User: How does a small helical binder grip a site that mixes greasy, aromatic patches with charged side chains and exposed backbone? The target is an NAD(P)H-binding protein from Actinomycetes.

Target sequence: MNAPDPTPTPAPDALSTGPLTAVTGASGALGGRVAARLARAGVPVRLLGRDPARLPDLPGADAAPPATYGDGEAMRRALAGAHTLFLVSAHESPDRVREHTTAVNAAVAAGVERIVYVSFLGAEPDATFTFARDHWDTEAHIRTADVRFTFLRDSWYLAGLPAMTGADGVLRGPGGDGRVAAVAHEDIADAATAVLLADTDATGPSHDGRTYELTGPVAFTLAEAADELSRVTGRTITYEPETREEAYASRAHYGAPDWEVAGWVTSYEAIAAGEMAAVSDAVPRLTGRPAMDLATYLRTHPDSYRHLLTEG

Starting 64-residue minibinder: MIQELFRELYELRADGSLSREDMEDLRDRADGLSPEDRDAVLDLINMFQFFSFDFFDDDDDDDR

Co-folded model of the target and the binder:
Amino acid sequence: MNAPDPTPTPAPDALSTGPLTAVTGASGALGGRVAARLARAGVPVRLLGRDPARLPDLPGADAAPPATYGDGEAMRRALAGAHTLFLVSAHESPDRVREHTTAVNAAVAAGVERIVYVSFLGAEPDATFTFARDHWDTEAHIRTADVRFTFLRDSWYLAGLPAMTGADGVLRGPGGDGRVAAVAHEDIADAATAVLLADTDATGPSHDGRTYELTGPVAFTLAEAADELSRVTGRTITYEPETREEAYASRAHYGAPDWEVAGWVTSYEAIAAGEMAAVSDAVPRLTGRPAMDLATYLRTHPDSYRHLLTEG
Amino acid sequence: MIQELFRELYELRADGSLSREDMEDLRDRADGLSPEDRDAVLDLINMFQFFSFDFFDDDDDDDR
Repeated sequence: MNAPDPTPTPAPDALSTGPLTAVTGASGALGGRVAARLARAGVPVRLLGRDPARLPDLPGADAAPPATYGDGEAMRRALAGAHTLFLVSAHESPDRVREHTTAVNAAVAAGVERIVYVSFLGAEPDATFTFARDHWDTEAHIRTADVRFTFLRDSWYLAGLPAMTGADGVLRGPGGDGRVAAVAHEDIADAATAVLLADTDATGPSHDGRTYELTGPVAFTLAEAADELSRVTGRTITYEPETREEAYASRAHYGAPDWEVAGWVTSYEAIAAGEMAAVSDAVPRLTGRPAMDLATYLRTHPDSYRHLLTEG
Repeated sequence: MIQELFRELYELRADGSLSREDMEDLRDRADGLSPEDRDAVLDLINMFQFFSFDFFDDDDDDDR
């Protein structure tokens, strides 16, 4: 008498019927928000992450076996039976494009028919922001893969304005007088969910082959962002424009590798170059609601600037 | 030394094992440094969270 094989996961109930959507980064801020929204909508969801113990417990959702983007065999197994993949980009690293390419190839080999990829605003081969070049290379690979796709090119997150402001109350970087239409991560999650859900409605709009630029409702300067931070914290928060050389010098003490400091510095230089200034209506068109502005973001996320409330 | 905390943060990130709990531990350990060194560690953690926001676990979000 042999031990039985593990019992397969039961089929979802009627409210979870339809094609299976796999969500990568499901323990993270964006992937987790999207997975929860899909589960509430009754979409069958598979959760991917490198640590299954940290995946959310969502009704009608199953955890995949652990998989990293760079392990094509593990990714293929994790994606078995999925129709759609929501691909959250990997964390920044020198291997990021290879990791993305491996994950995309595994998805196609597993029979995934549609990929919705989280990209970045201004993705081009020679984008000023060096990390946006990784997104361009990933998009280029997906375009040549045998798969339907939609790209969501995110602007700077609104959360970055307080996060990049040092505890000394100074937002410093080579952003010049440039403008950025930064976007809330909740708005990105809502837009992504609308795109993912539309495929389940045969009469809904097609997002195949589309690229959406997901931005906030207004473009503002870093000085204007510092003024808003001053209002919510009650202290003087300033923007200090830097030259490129000053930006490297002020970040040297972190001991980061050169490629990473370049990403930090060029994220501001993209603002200075006007590459982040466009305002898109994609968020309100996809979600039916206005995109969140900076003032509303800060009012509703007081933890985002907690480090600025303790004067040194 | 703050360089040990920086190295540990970079190694955890490179290993793919950096978690919210690891960052909280690093914040707690930074409290034992000079105010200037503590602020540098906290600023680096905030930068990591911003650039990797889509990837890290975020337990303070209640719109799940």

Model: It has to cover the nonpolar surface while finding partners for any polar groups it buries. Everything said here about binding, structures and outcomes alike, is computed rather than measured. Each variant is built on the running best and compared with it.

User: What does G16->E + F48->K + F56->Y do?

Model: The backbones of binder G16 and F56 hydrogen-bond to target R50 and A29 respectively, while F48 grazes target E260 and W264. The calculation disfavors this variant. K48 gains a salt bridge to target E260, but both backbone bonds vanish and the binder shifts, which may outweigh it.

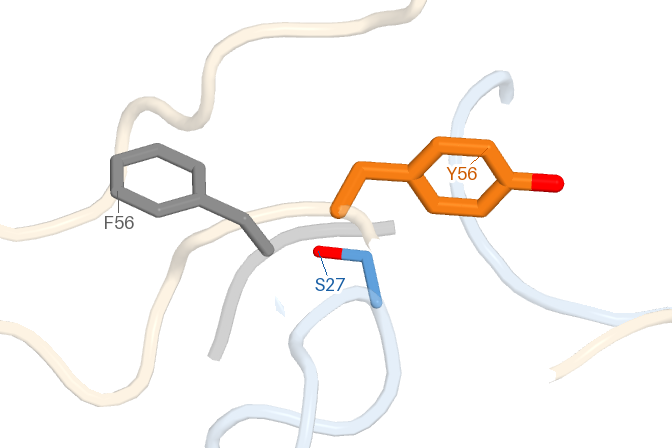
F56->Y near target S27, with the old binder laid onto the new pose; old side chains are gray, new ones orange and target residues blue. Dashes in these pictures mark polar contacts in a single prediction; the description keeps to bonds found in a majority of the models.

User: And S52->N, in the binder's third helix?

Model: S52 hydrogen-bonds to target E92. The variant is a better predicted binder and becomes the running best. N52 bonds to the backbone of target E92 and rests against H91, so the longer amide probably fits this loop more closely.

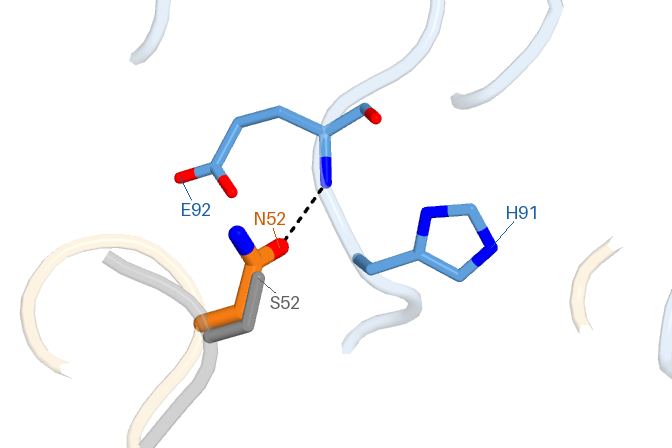
S52->N beside target H91 and E92.

User: What about Y10->N + L44->W + F50->H?

Model: Binder Y10 bonds to the backbone of target Y254, L44 touches Y254 and W264, and F50 lies against W156, Y157, G160 and M164. Predicted binding is far poorer. The binder moves, W44 keeps only target Y254, and H50 finds no steady partner. Lost nonpolar packing is a plausible cause, though no replacement is isolated.

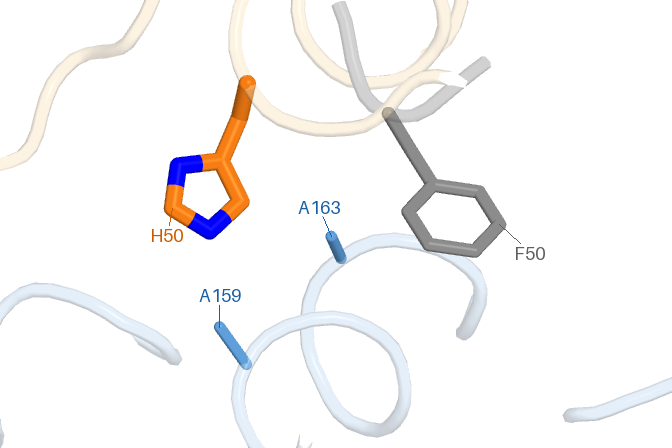
F50->H near target A159 and A163, with the old binder laid onto the new pose.

User: How does R27->K + N52->S + F55->Y fare?

Model: Binder R27 has no steady contact, N52 holds target H91 and E92, and F55 touches H91. This is a poorer predicted binder. Y55 adds contact with target R50, but S52 gives up H91 and the backbone bond, probably undoing the earlier gain.

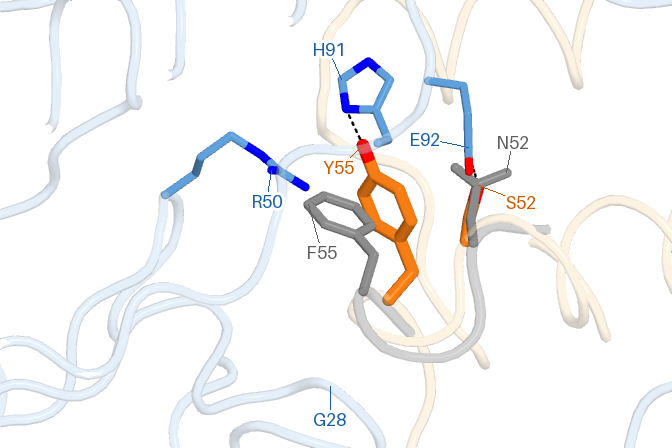
F55->Y and N52->S among target R50, H91 and E92.

User: What happens with D54->E?

Model: Binder D54 nestles against target L30, V88 and Y157 and hydrogen-bonds to Y157, despite the like charge of nearby target D154. The replacement is disfavored by the calculation. E54 keeps only target V88, and binder N52 loses its hold, suggesting that the extra methylene doesn't fit.

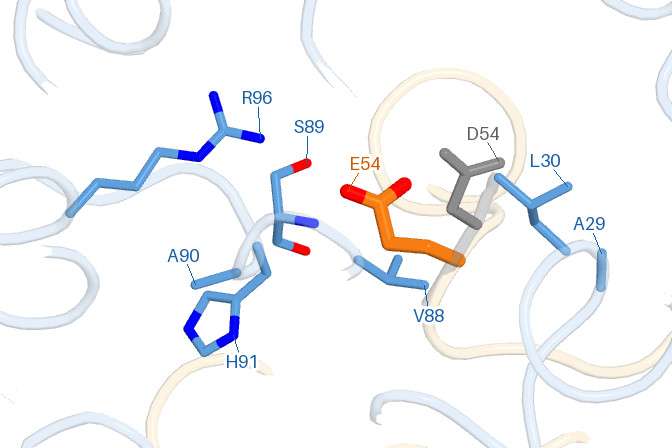
D54->E near target L30, V88 and H91.

User: And L18->I + D43->T + D63->Y?

Model: Binder L18 has no steady partner, D43 bonds to the backbone of target A167, and D63 pairs with target R33 and R37. The calculation strongly disfavors the combination. T43 touches target Y254 instead, Y63 makes no lasting contact, and the binder shifts, perhaps because those polar links are gone.

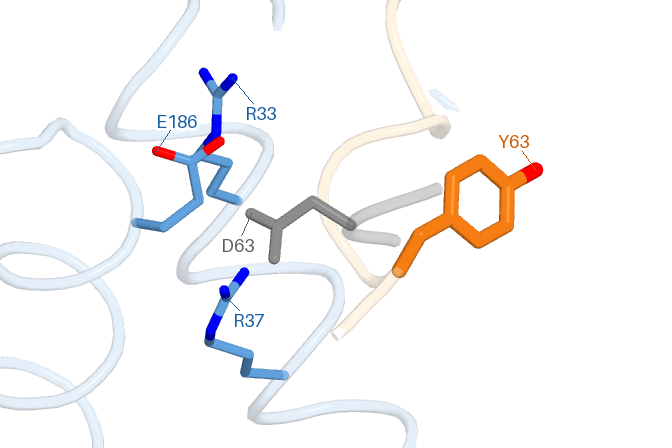
D63->Y with target R33, R37 and E186.

User: What does F51->H do?

Model: Binder F51 sits among target F129, F131, M164, W264 and S267. The variant is a poorer predicted binder. H51 touches target E92, M164 and W264 but leaves both phenylalanines. In this background, the smaller polar ring seems to lose packing without earning a hydrogen bond.

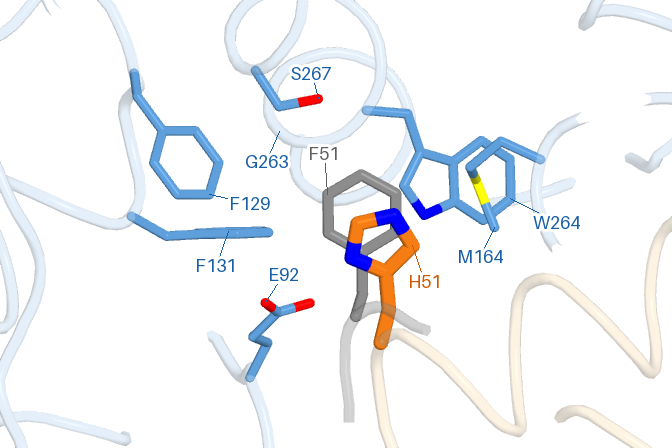
F51->H among target E92, F129, F131 and W264.

User: How about R13->K + P35->K + M47->I?

Model: Binder R13 touches target H91 and W259 and pairs with E260, P35 has no steady contact, and M47 lies against target M164, Y254 and W264. The calculation favors this set, making it the running best. K13 keeps the salt bridge and adds hydrogen bonds to target H91 and the E92 backbone. I47 keeps methionine's partners, and K35 reaches target G312. The added bonds may explain the gain, but the credit can't be divided.

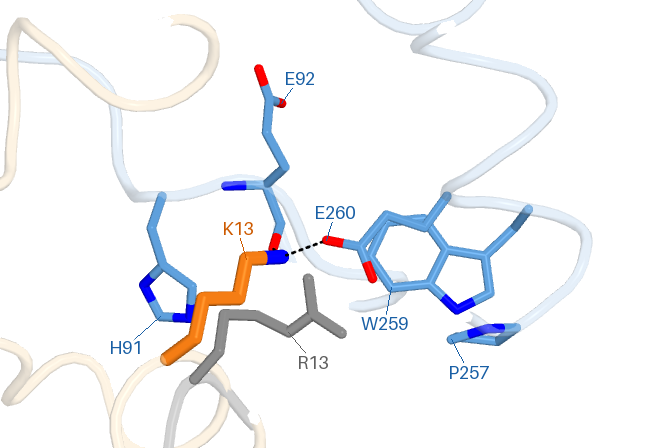
R13->K beside target H91, E92 and E260.

User: What about L44->N + D54->M + D62->K?

Model: Binder L44 covers target Y254 and W264, D54 bonds to target Y157 and the L30 backbone, and D62 has no steady partner. This is a far poorer predicted binder. It cannot be placed reliably, so new contacts are unknown. Disturbing a nonpolar anchor and a polar one together may be responsible.

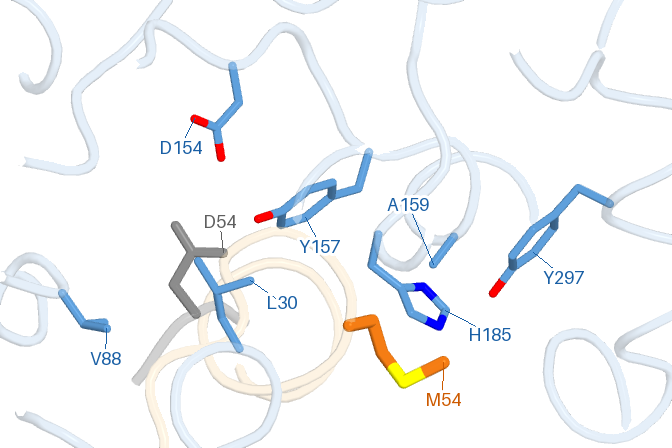
D54->M near target L30, D154 and Y157, with the variant laid onto the earlier design's pose.

User: And D54->E on the present running best?

Model: Binder D54 has those same bonds to target Y157 and L30. The calculation disfavors the replacement here too. E54 makes only a backbone bond to target A29, again suggesting that length matters even when charge is preserved.

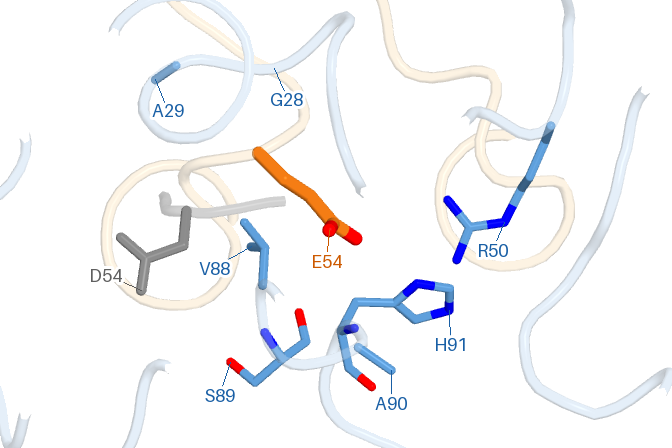
D54->E near target A29, V88 and H91.

User: What comes of L18->Y + S19->L + F53->L?

Model: Binder L18 and S19 skim target R54, while F53 contacts target A29, Y157 and H185. Predicted binding is poorer. L19 now leans on target R54, and L53 keeps Y157 and H185 but trades packing on A29 for a backbone bond. Binder D54 loses its bond to target L30. These small differences don't clearly explain the result.

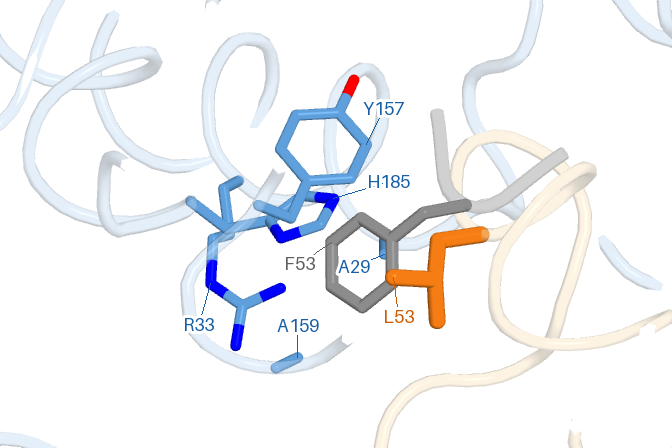
F53->L among target A29, Y157 and H185.

User: How does D58->P fare, in the binder's tail?

Model: D58 touches target A29 and forms a salt bridge with R33. Proline is strongly disfavored by the calculation. It makes no steady contact, and binder K13 and A14 lose their hydrogen bonds to the target's H91–E92 loop. Its rigid backbone may redirect the tail and unsettle distant contacts.

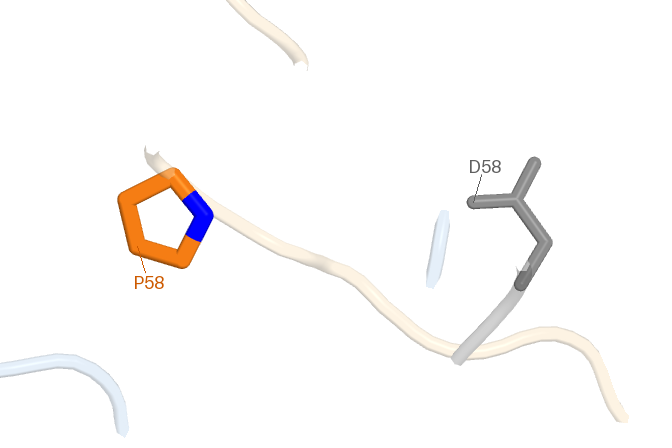
D58->P with the old binder laid onto the new pose; no target residue is close enough to be drawn.

User: And Y10->L + F51->H + D59->E?

Model: Binder Y10 touches target A256, F51 occupies the pocket around target F129, F131 and W264, and D59 brushes target R306. This is a better predicted binder and the new running best. L10 covers target G255 and A256, while E59 has no steady partner. H51 now hydrogen-bonds to target E92 and keeps F129 and W264. That bond, absent when F51->H stood alone, may compensate for lost packing, though the other replacements could carry the gain.

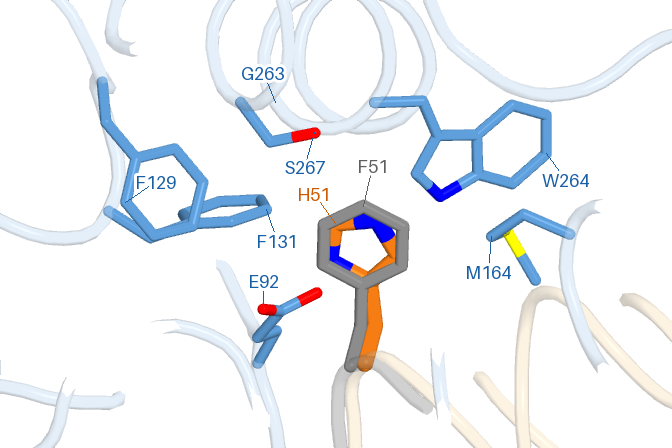
F51->H among target E92, F129 and W264.

User: What does S19->T + D58->P + D63->K do?

Model: Of these binder residues, only D58 has a steady partner, target R33. The calculation disfavors the variant. T19 meets target R54 and K63 reaches target T300 and H301, but P58 makes no steady contact and the binder shifts. Proline is again a likely contributor.

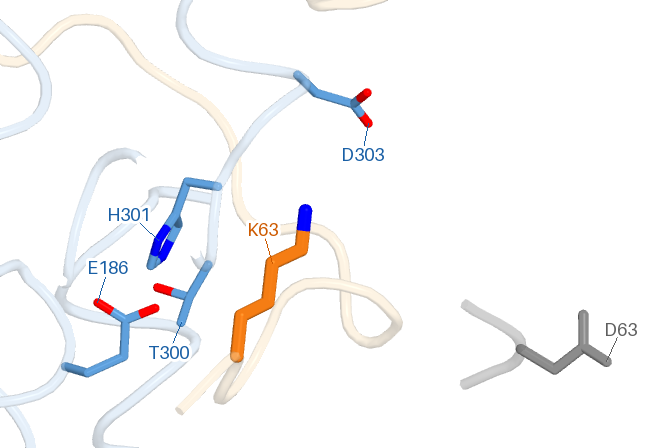
D63->K near target T300 and H301, with the old binder laid onto the new pose.

User: What about R38->T + N52->Y + D54->V?

Model: Binder R38 has no steady contact, N52 holds target H91 and E92, and D54 bonds to target Y157. The result is a far poorer predicted binder. Y52 gains hydrogen bonds to target E260 and W264 but drops the E92 backbone bond, and V54 hardly reaches the target. Losing the Y157 bond probably contributes, as it seems to with glutamate.

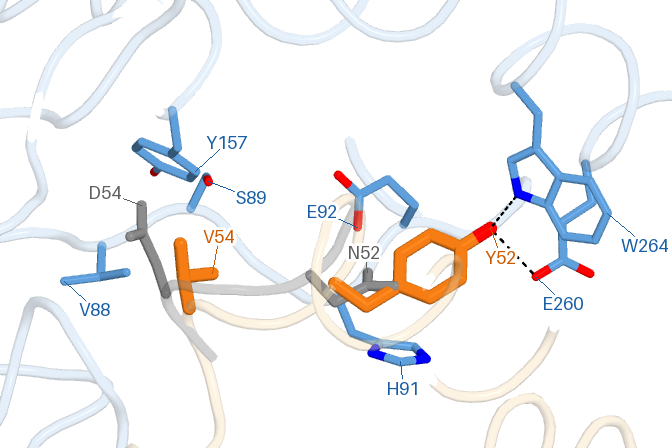
D54->V and N52->Y among target V88, E92, Y157 and E260.

User: And D43->N + N46->D + D58->N?

Model: Binder D43 grazes target G166, A167 and Y254, N46 touches target A163, and D58 pairs with target R33. Predicted binding is essentially unchanged, so the running best stays. N43 and D46 make only glancing contacts, and N58 rests on target A29. The salt bridge seems dispensable here, which points to backbone shape as proline's problem.

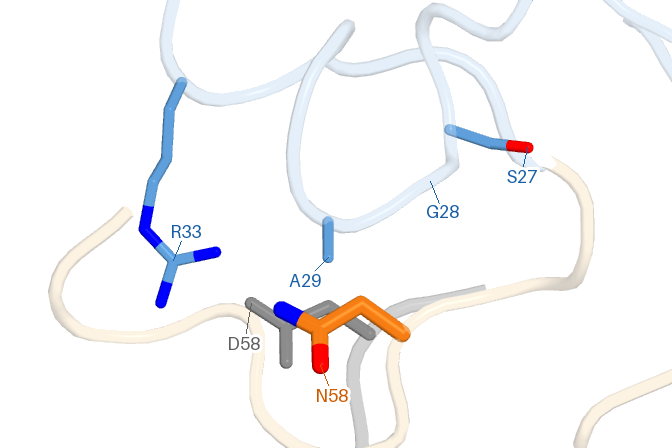
D58->N near target A29 and R33.

User: How does K13->Q + I47->L + F50->V fare?

Model: Binder K13 engages target H91, E92 and E260, I47 touches target M164, Y254 and W264, and F50 covers target W156, G160 and M164. The calculation strongly disfavors this variant. Q13 loses the salt bridge and hydrogen bond, L47 leaves target Y254, and V50 leaves W156. Any of these losses could matter.

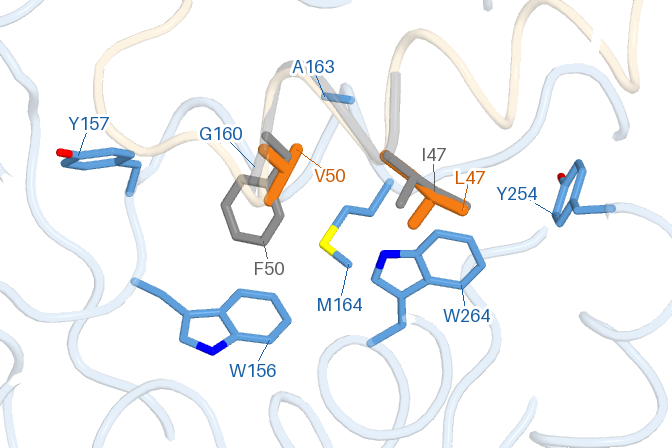
F50->V and I47->L among target W156, M164, Y254 and W264.

User: Which design is best overall?

Model: It carries Y10->L + R13->K + P35->K + M47->I + F51->H + S52->N + D59->E. It is a far better predicted binder than the start, with a confidently modelled interface.

Final sequence: MIQELFRELLELKADGSLSREDMEDLRDRADGLSKEDRDAVLDLINIFQFHNFDFFDDEDDDDR

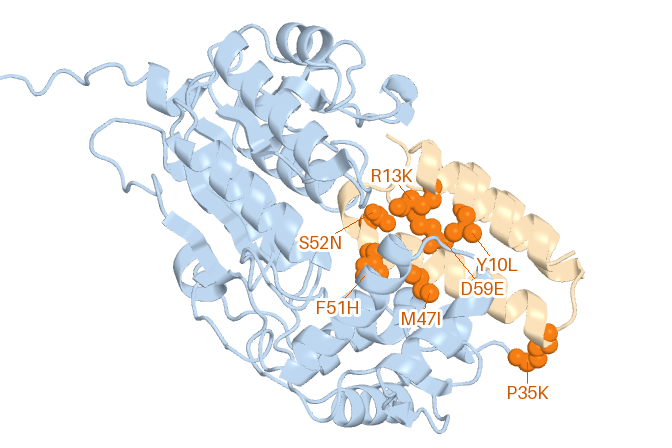
The final complex, with the target pale blue, the binder pale orange and side chains that differ from the start as orange spheres.

User: So what does this target want from a binder?

Model: The predictions favor a third helix with a nonpolar face: L44 and I47 against target Y254 and W264, F50 against target W156 and M164, and F53 against target Y157 and H185. Much of that evidence comes from combined replacements.

They also favor polar groups of the right length. The clearest cases are binder D54, bonding to target Y157, and binder N52, bonding to the target's E92 backbone. Binder K13 usefully links that loop to target E260. Binder position 51 takes phenylalanine, or histidine in a setting where it bonds to target E92.

The predictions argue against lengthening binder D54 or making it nonpolar, putting proline at binder position 58, and combinations that shrink F50 or make L44 polar. New contacts at the edges generally fail to make up for those lost at the center.